Editing a minibinder against an Endozoicomonas nucleotidyltransferase

The target was a nucleotidyltransferase family protein from an unclassified Endozoicomonas, possibly just one domain of it. Its binding site combined helix, strand and loop, and the binder was a helical protein of 94 residues.

Target sequence: MPKLTMNELREYRVSIIRIVESYHCSNPGVFGSLARNGYIDEGNDIDILVESTDQTTLFDIGNIECDLKDLLNIPVDVVARESIYEPYRKQIEQDIRVL

Starting binder: MARLRRARSPEEAAREVKRLARSALRVLKRFIKRNKDGDGEYLERFLKRSLEAAAELLEEFGNEELEELYKRLLKIYQEVKRRNRRRRRRRRRR

The predicted pose of the binder on its target:
């Protein structure tokens, strides 16, 4: 049985957006194995893409990851859209699922 | 940050600073691994802002783990800055 499905994650949408927006980021999306497969298994992290601003720092990203871990009880990797190496951006954008 | 400002005691503040520093170190390691060849100009600006934020936290709270984070950030920021300078020079020579 999977640890989390995409549909289950979407039930937290309002809380996830509120957390992300409280730390100088916006527009959270899902990528990676959860987006590709619709679920993740034990040992996988949730991959969340966010848009950053010119005020966003390392501590904002860390706080989002901590708060999402507390909310979901699953480790979360948060990536700023603006930090993605351009040649890989197309692949990530093809995988992104809107919350 | 918001959590640090809400701390009611020196012990609570110390726990939150430690948690924040550990989280930031984890994010930094992953950020570098995942984005080593990413947008160099964005990376430089992000690291600079993060370094400034770390310095402010160190002045206010003082913490061994924040000092470690600051030293790592500074080293990485300087490396990225050097790399970006080299890339700009190559573009101008063309």
């Amino acid at each position: 049985m999977p640890k989390l499905t995409m549909n289950e994650l979407r039930e937290y949408r309002v809380s996830i957006i509120r957390i992300v927006e409280s730390y100088h980021c916006s527009n959270p999306g899902v990528f990676g194995s959860l987006a590709r497969n619709g679920y993740i298994d034990e040992g996988n992290d949730i991959d969340i893409l966010v848009e950053s601003t010119d005020q966003t720092t390392l501590f904002d990203i860390g706080n989002i990851e901590c708060d999402l871990k507390d909310l979901l009880n699953i480790p979360v990797d948060v990536v700023a859209r603006e930090s993605i190496y351009e040649p890989y951006r197309k692949q990530i954008e093809q995988d992104i699922r809107v919350l | 940050m918001a959590r640090l400002r809400r701390a009611r005691s020196p012990e609570e503040a110390a726990r939150e600073v430690k948690r924040l520093a550990r989280s930031a170190l984890r994010v930094l390691k992953r950020f570098i691994k995942r984005n080593k060849d990413g947008d160099g100009e964005y990376l430089e600006r992000f690291l600079k802002r993060s370094l400034e934020a770390a310095a402010e936290l160190l002045e206010e709270f003082g913490n061994e783990e924040l000092e470690e984070l600051y030293k790592r950030l500074l080293k990485i920021y300087q490396e990225v800055k050097r790399r970006n300078r080299r890339r700009r020079r190559r573009r101008r020579r063309r």

On the target, the site held a hydrophobic patch formed by L58, F59 and I61. Around it lay the acidic E65, D67, D70 and D77, and two loops spanning S52 to T57 and E82 to Y85.

All structures and binding effects here were model predictions, and experiments might show otherwise. Each candidate carried edits to the binder and was compared with the parent sequence, meaning the best design up to that point.

We began with A24L, in the binder's first helix, where alanine rested against the target's L58 and F59. The edit was predicted to impair binding. The model could not place this candidate with confidence, perhaps because leucine needed more room than the patch allowed.

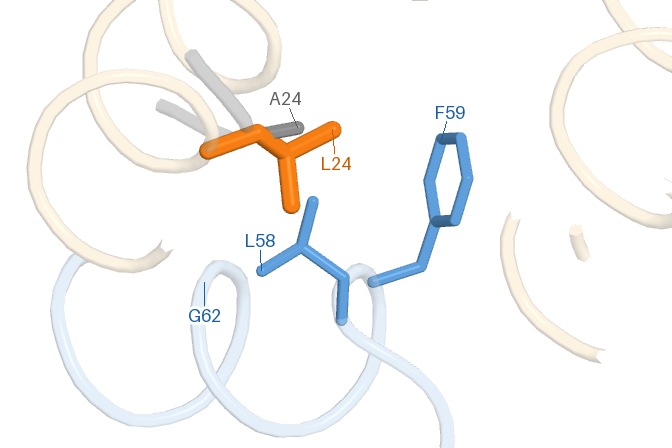
A24L beside the target's L58, F59 and G62, with the old side chain gray, the new one orange and target residues blue. Only one of the repeated predictions is pictured each time, with dashes for its possible hydrogen bonds; the text follows the consensus of the predictions, so the two can differ.

R49Y, in the second helix, replaced an arginine that hydrogen bonded to the target backbone at D54 and T56 and lay against D54 and Q55. Binding was predicted to be greatly impaired, and no reliable pose emerged. Tyrosine probably could not reproduce arginine's reach and its several hydrogen bond donors.

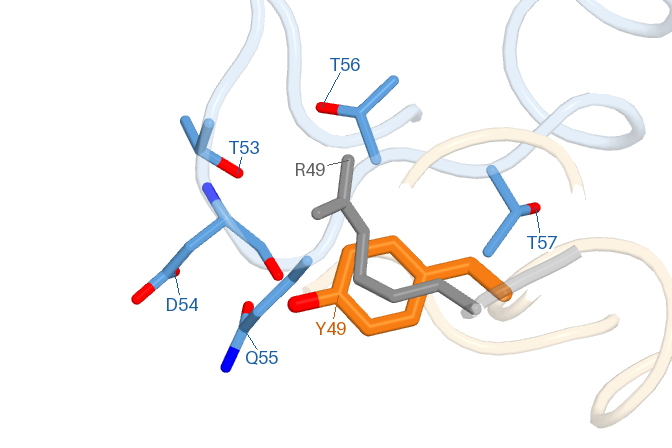
R49Y, overlaid on the parent's pose, near the target loop from T53 to T57.

Next came S23L+Y42V. The serine touched the target's G62 and hydrogen bonded to its backbone, while the tyrosine bonded to S52 and packed against E82 and S83. The pair was predicted to impair binding severely. With no trustworthy pose and two simultaneous edits, the cause remained open.

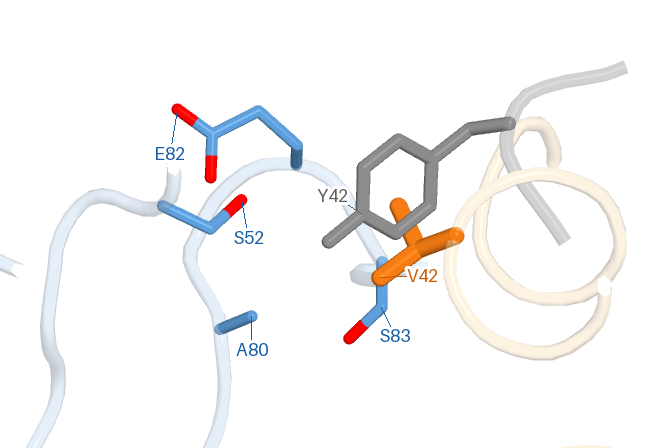
Y42V, overlaid on the parent's pose, with the target's S52, A80, E82 and S83.

R34E reversed a charge in the first helix, where arginine formed a salt bridge with the target's D77 and touched V79. Predicted binding hardly moved. The glutamate only grazed Y85, so that salt bridge appeared dispensable.

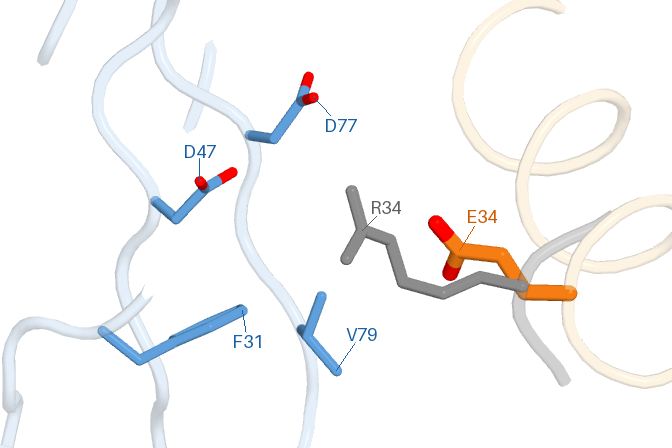
R34E with the target's F31, D47, D77 and V79.

In N35Y+D39E, the asparagine had rested on the target's S83, and the loop aspartate had just brushed E82. The model predicted essentially unchanged binding. Tyrosine kept the S83 contact and bonded to its backbone, glutamate found no stable partner, and the binder's R34 left V79. Small gains and losses may have cancelled.

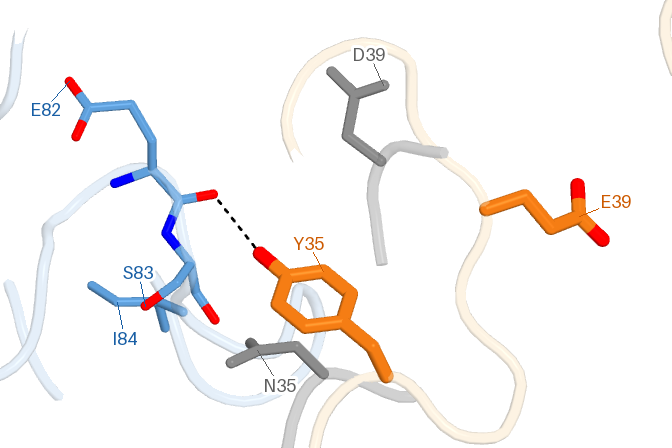
N35Y+D39E, with the old binder overlaid on the new pose, near the target's E82, S83 and I84.

D39E was then tried alone, lengthening that acid near the target's E82. This too left predicted binding about the same. The glutamate sat close to the target's E86, presumably exchanging one unfavorable acidic neighbor for another.

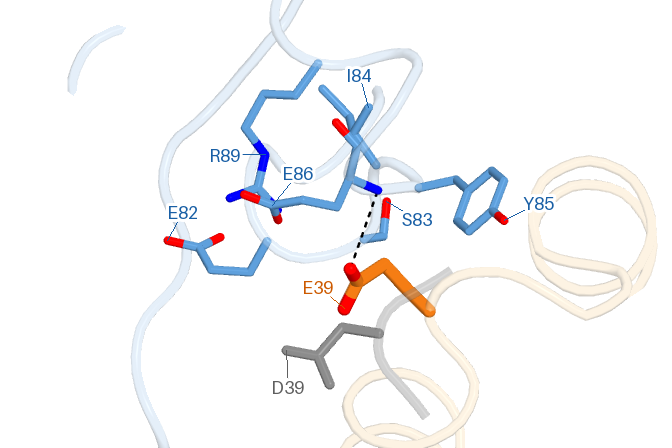
D39E beside the target's E82 to E86 and R89.

N35S shortened the residue that lay against the target's S83. No real effect on binding was predicted. Serine hydrogen bonded to the S83 backbone, which may have just compensated for the lost packing.

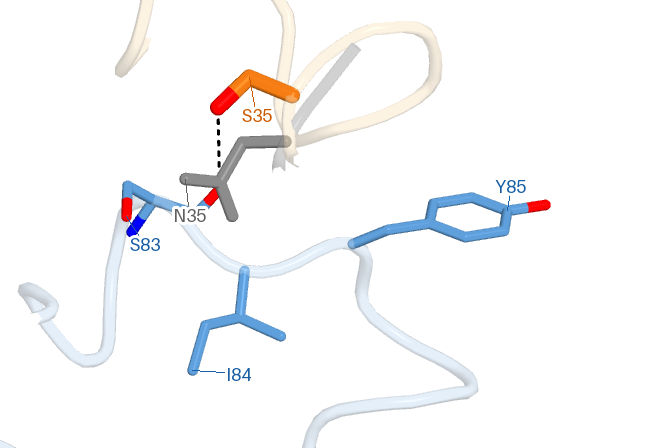
N35S with the target's S83, I84 and Y85.

M1V+S23K changed the terminal methionine, which touched the target's F59, and the serine bonded to G62. Together they were predicted to impair binding. Valine merely skimmed N63, lysine lay across G62 and C66 without the hydrogen bond, and the binder's R34 lost V79. Less cover for F59 or crowding at G62 could have been responsible.

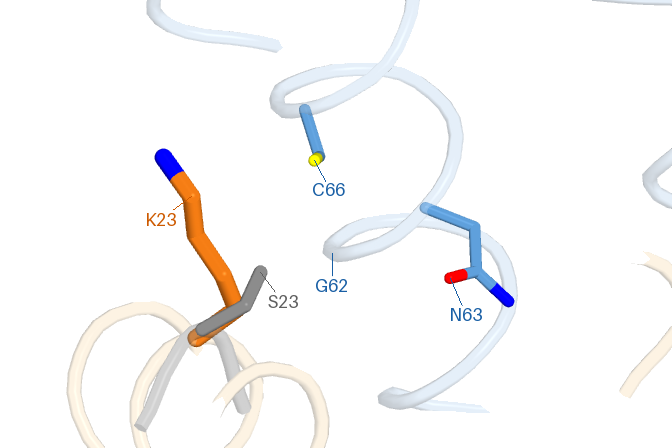
S23K with the target's G62, N63 and C66.

M1H+S50T altered that same methionine and a second-helix serine that touched the target's L58 and bonded to its backbone. Predicted binding stayed level. Histidine still met F59, and threonine kept the serine's contacts while adding F59. Possibly offsetting this, the binder's R19 lost its salt bridge to D70, S23 its bond to G62, and A24 its contact with L58.

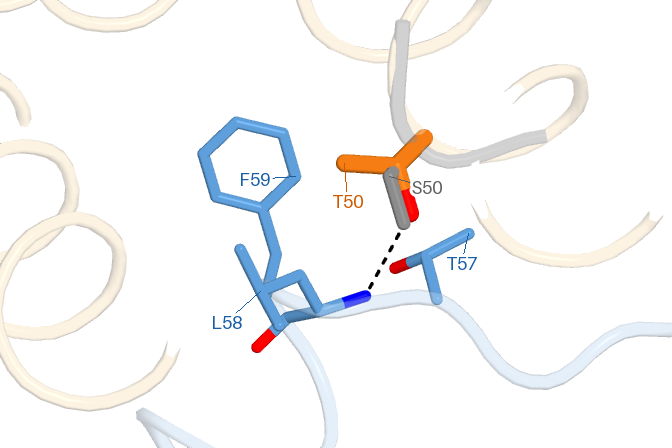
S50T with the target's T57, L58 and F59.

D37S edited a binder loop residue that leaned on the target's Y85. Binding was predicted to be much as before. Serine kept that contact, suggesting that the charge mattered little here, although the binder's R34 again slipped off V79.

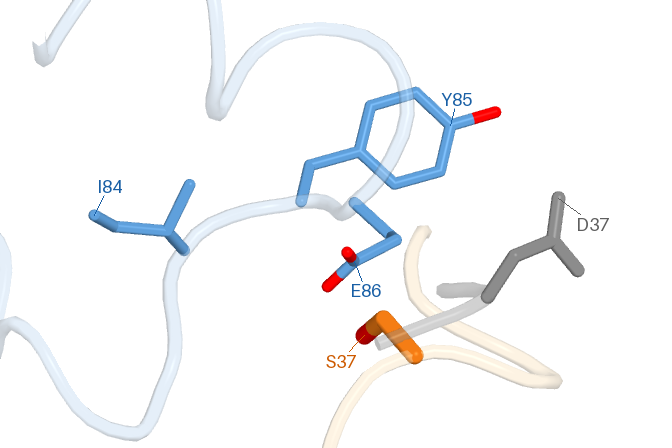
D37S with the target's I84, Y85 and E86.

R26H replaced a first-helix arginine paired with the target's E65. It made little predicted difference to binding. Histidine scarcely reached E65 or D77, but the binder's R30, which paired with both in the parent sequence, may have sufficed.

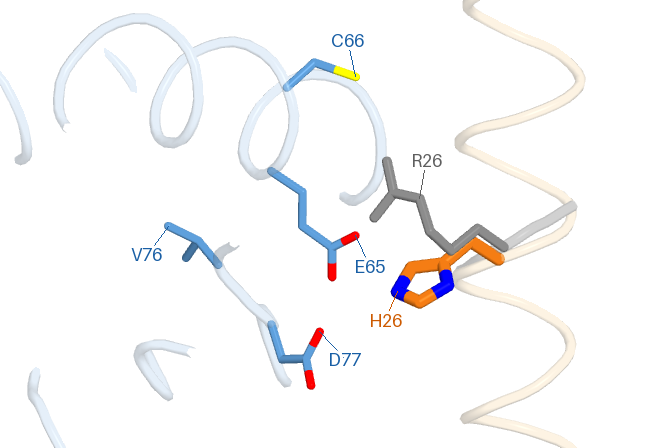
R26H with the target's E65, C66, V76 and D77.

F46H changed a second-helix phenylalanine seated against the target's T56, T57 and L58. The model predicted impaired binding and gave no dependable pose. A smaller, more polar ring probably filled this space less well.

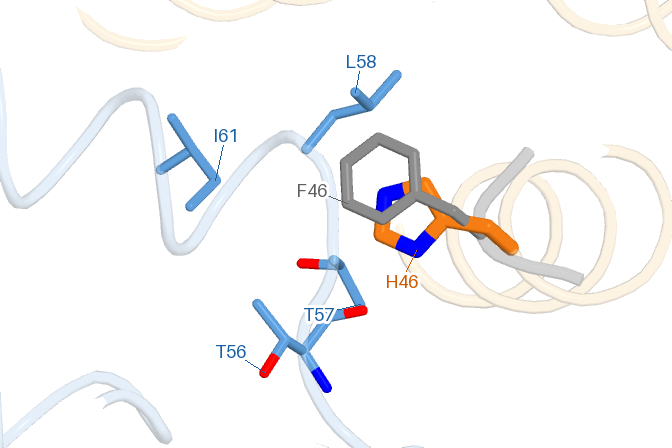
F46H with the target's T56, T57, L58 and I61.

A53M enlarged a second-helix alanine touching the target's F59. The predicted effect on binding was negligible. Methionine also packed against F59, while the binder's R34 lost V79. There seemed to be room for extra bulk but little reward for it.

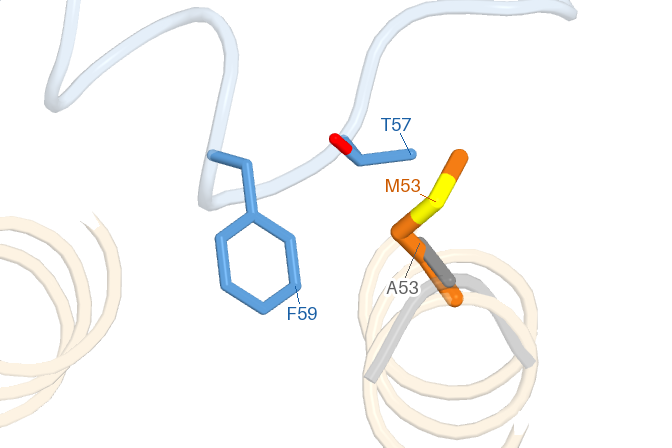
A53M with the target's T57 and F59.

D39N turned the loop aspartate that brushed the target's E82 into an amide. This was predicted to improve binding, and the candidate became the parent sequence. Asparagine hydrogen bonded to the E82 backbone, although the binder's S23 lost its bond to G62. Unlike glutamate, it removed a negative charge and supplied a donor, which likely suited this acidic loop.

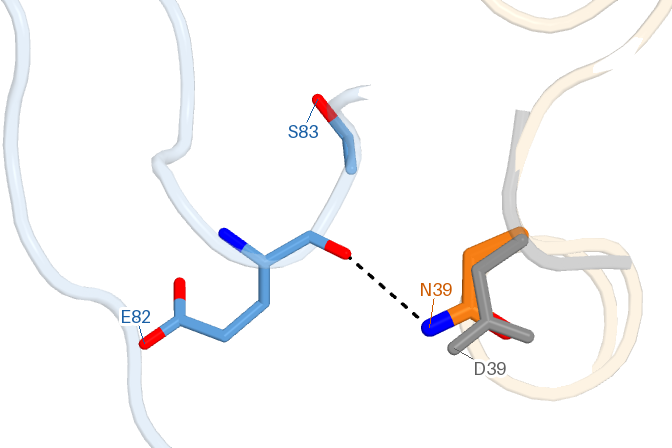
D39N with the target's E82 and S83.

R30K+Y42V followed. The arginine paired with the target's E65 and D77 and bonded to the V78 backbone, while the tyrosine bonded to S52 and touched E82 and S83. The model predicted improved binding, so both edits joined D39N in the parent sequence. Lysine retained both salt bridges, and valine still touched E82. The binder's F46 shifted from L58 toward E82, and its L57 left F59. These contacts did not clearly explain the gain, and neither edit could be credited alone. Valine's acceptance here did suggest that S23L had been the trouble earlier, though the background differed.

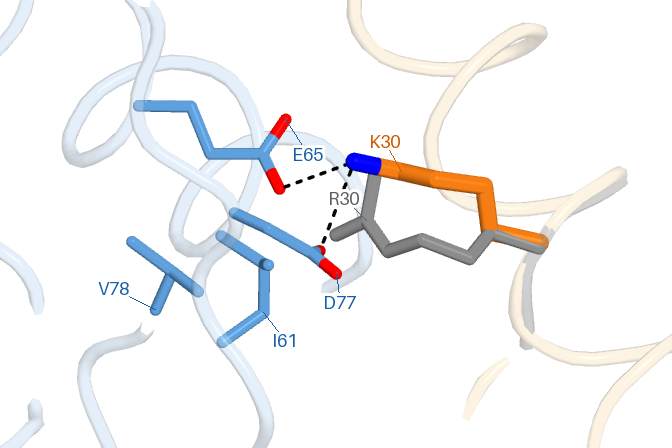
R30K with the target's I61, E65, D77 and V78.

A53G removed the methyl group resting on the target's F59. Impaired binding was the prediction. Glycine hardly reached the ring, and the binder's F46 lost E82. Since alanine and methionine had both served, the position probably needed some side chain, for packing or to steady the helix.

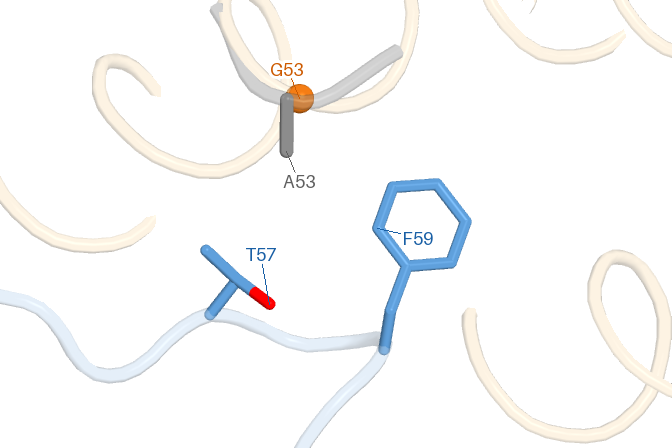
A53G with the target's T57 and F59.

F31N+R49K changed a first-helix phenylalanine on the target's S83 and the arginine that gripped the D54 and T56 backbone and now also paired with E82. Binding was predicted to be heavily impaired. Asparagine bonded to S83, while lysine held only Q55. Elsewhere the binder's L28 left L58 and F46 left E82, although A24 and F46 regained L58 and R19 reached C66. Losing the arginine's network was a plausible cause, echoing R49Y, but the missing aromatic ring could also have contributed.

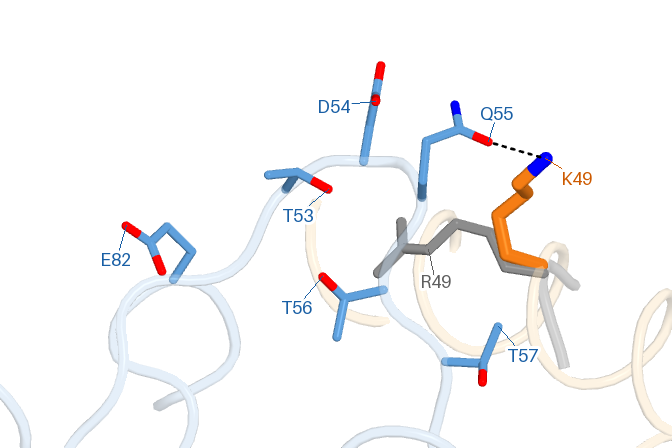
R49K with the target's T53 to T57 and E82.

F46Y added a hydroxyl to the ring lying against the target's T56, T57 and E82. The edit was predicted to improve binding and was kept. Tyrosine retained those contacts, reached L58, and hydrogen bonded to S52 and E82. The binder's F31 also gained L58, R34 gained Y85, and S50 gained F59. Unlike histidine, tyrosine preserved the six-membered ring, and its hydroxyl probably took over the S52 bond once made by the binder's Y42.

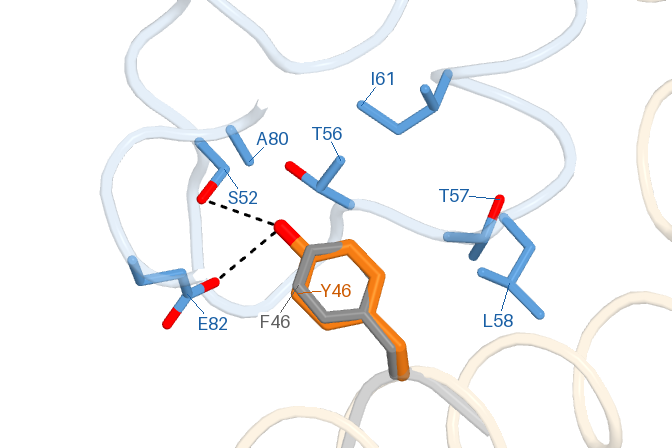
F46Y with the target's S52, T56, T57, L58, I61, A80 and E82.

The best design overall thus carried R30K+D39N+Y42V+F46Y. It was predicted to bind far better than the starting binder, with a confidently modelled interface.

Final binder: MARLRRARSPEEAAREVKRLARSALRVLKKFIKRNKDGNGEVLERYLKRSLEAAAELLEEFGNEELEELYKRLLKIYQEVKRRNRRRRRRRRRR

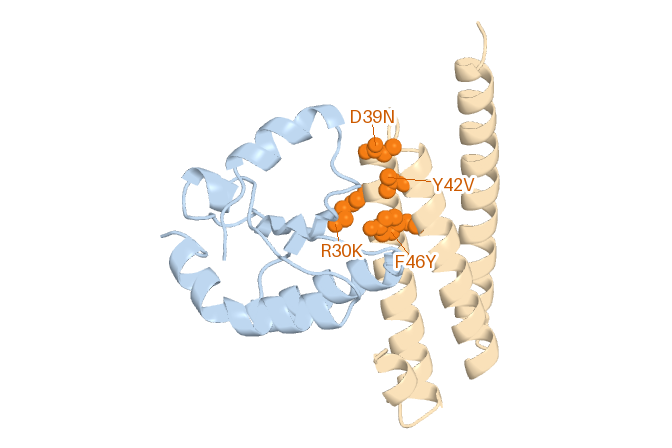
The final complex, with the target pale blue, the binder pale orange and side chains that differ from the start as orange spheres.

So what did this target want? The predictions favored a close hydrophobic cover over its L58, F59 and I61, supplied by the binder's L20, A24, V27, L28, F31, A53, A54 and L69, with S50 bonding to the L58 backbone. Along the target's loops, they favored tyrosine at binder position 46, combining packing with hydrogen bonds, and arginine at 49 to hold the backbone.

Positive side chains at binder positions 3, 26, 30, 34 and 45 met the acidic rim, although those at 26 and 34 were individually replaceable. At 39 the predictions preferred a neutral amide to an acid, even though its hydrogen bond did not persist in the final model. They argued against leucine at 24, histidine at 46, tyrosine at 49 and glycine at 53. Less certainly, because the evidence came from paired edits, they also discouraged large residues at 23 and lysine at 49.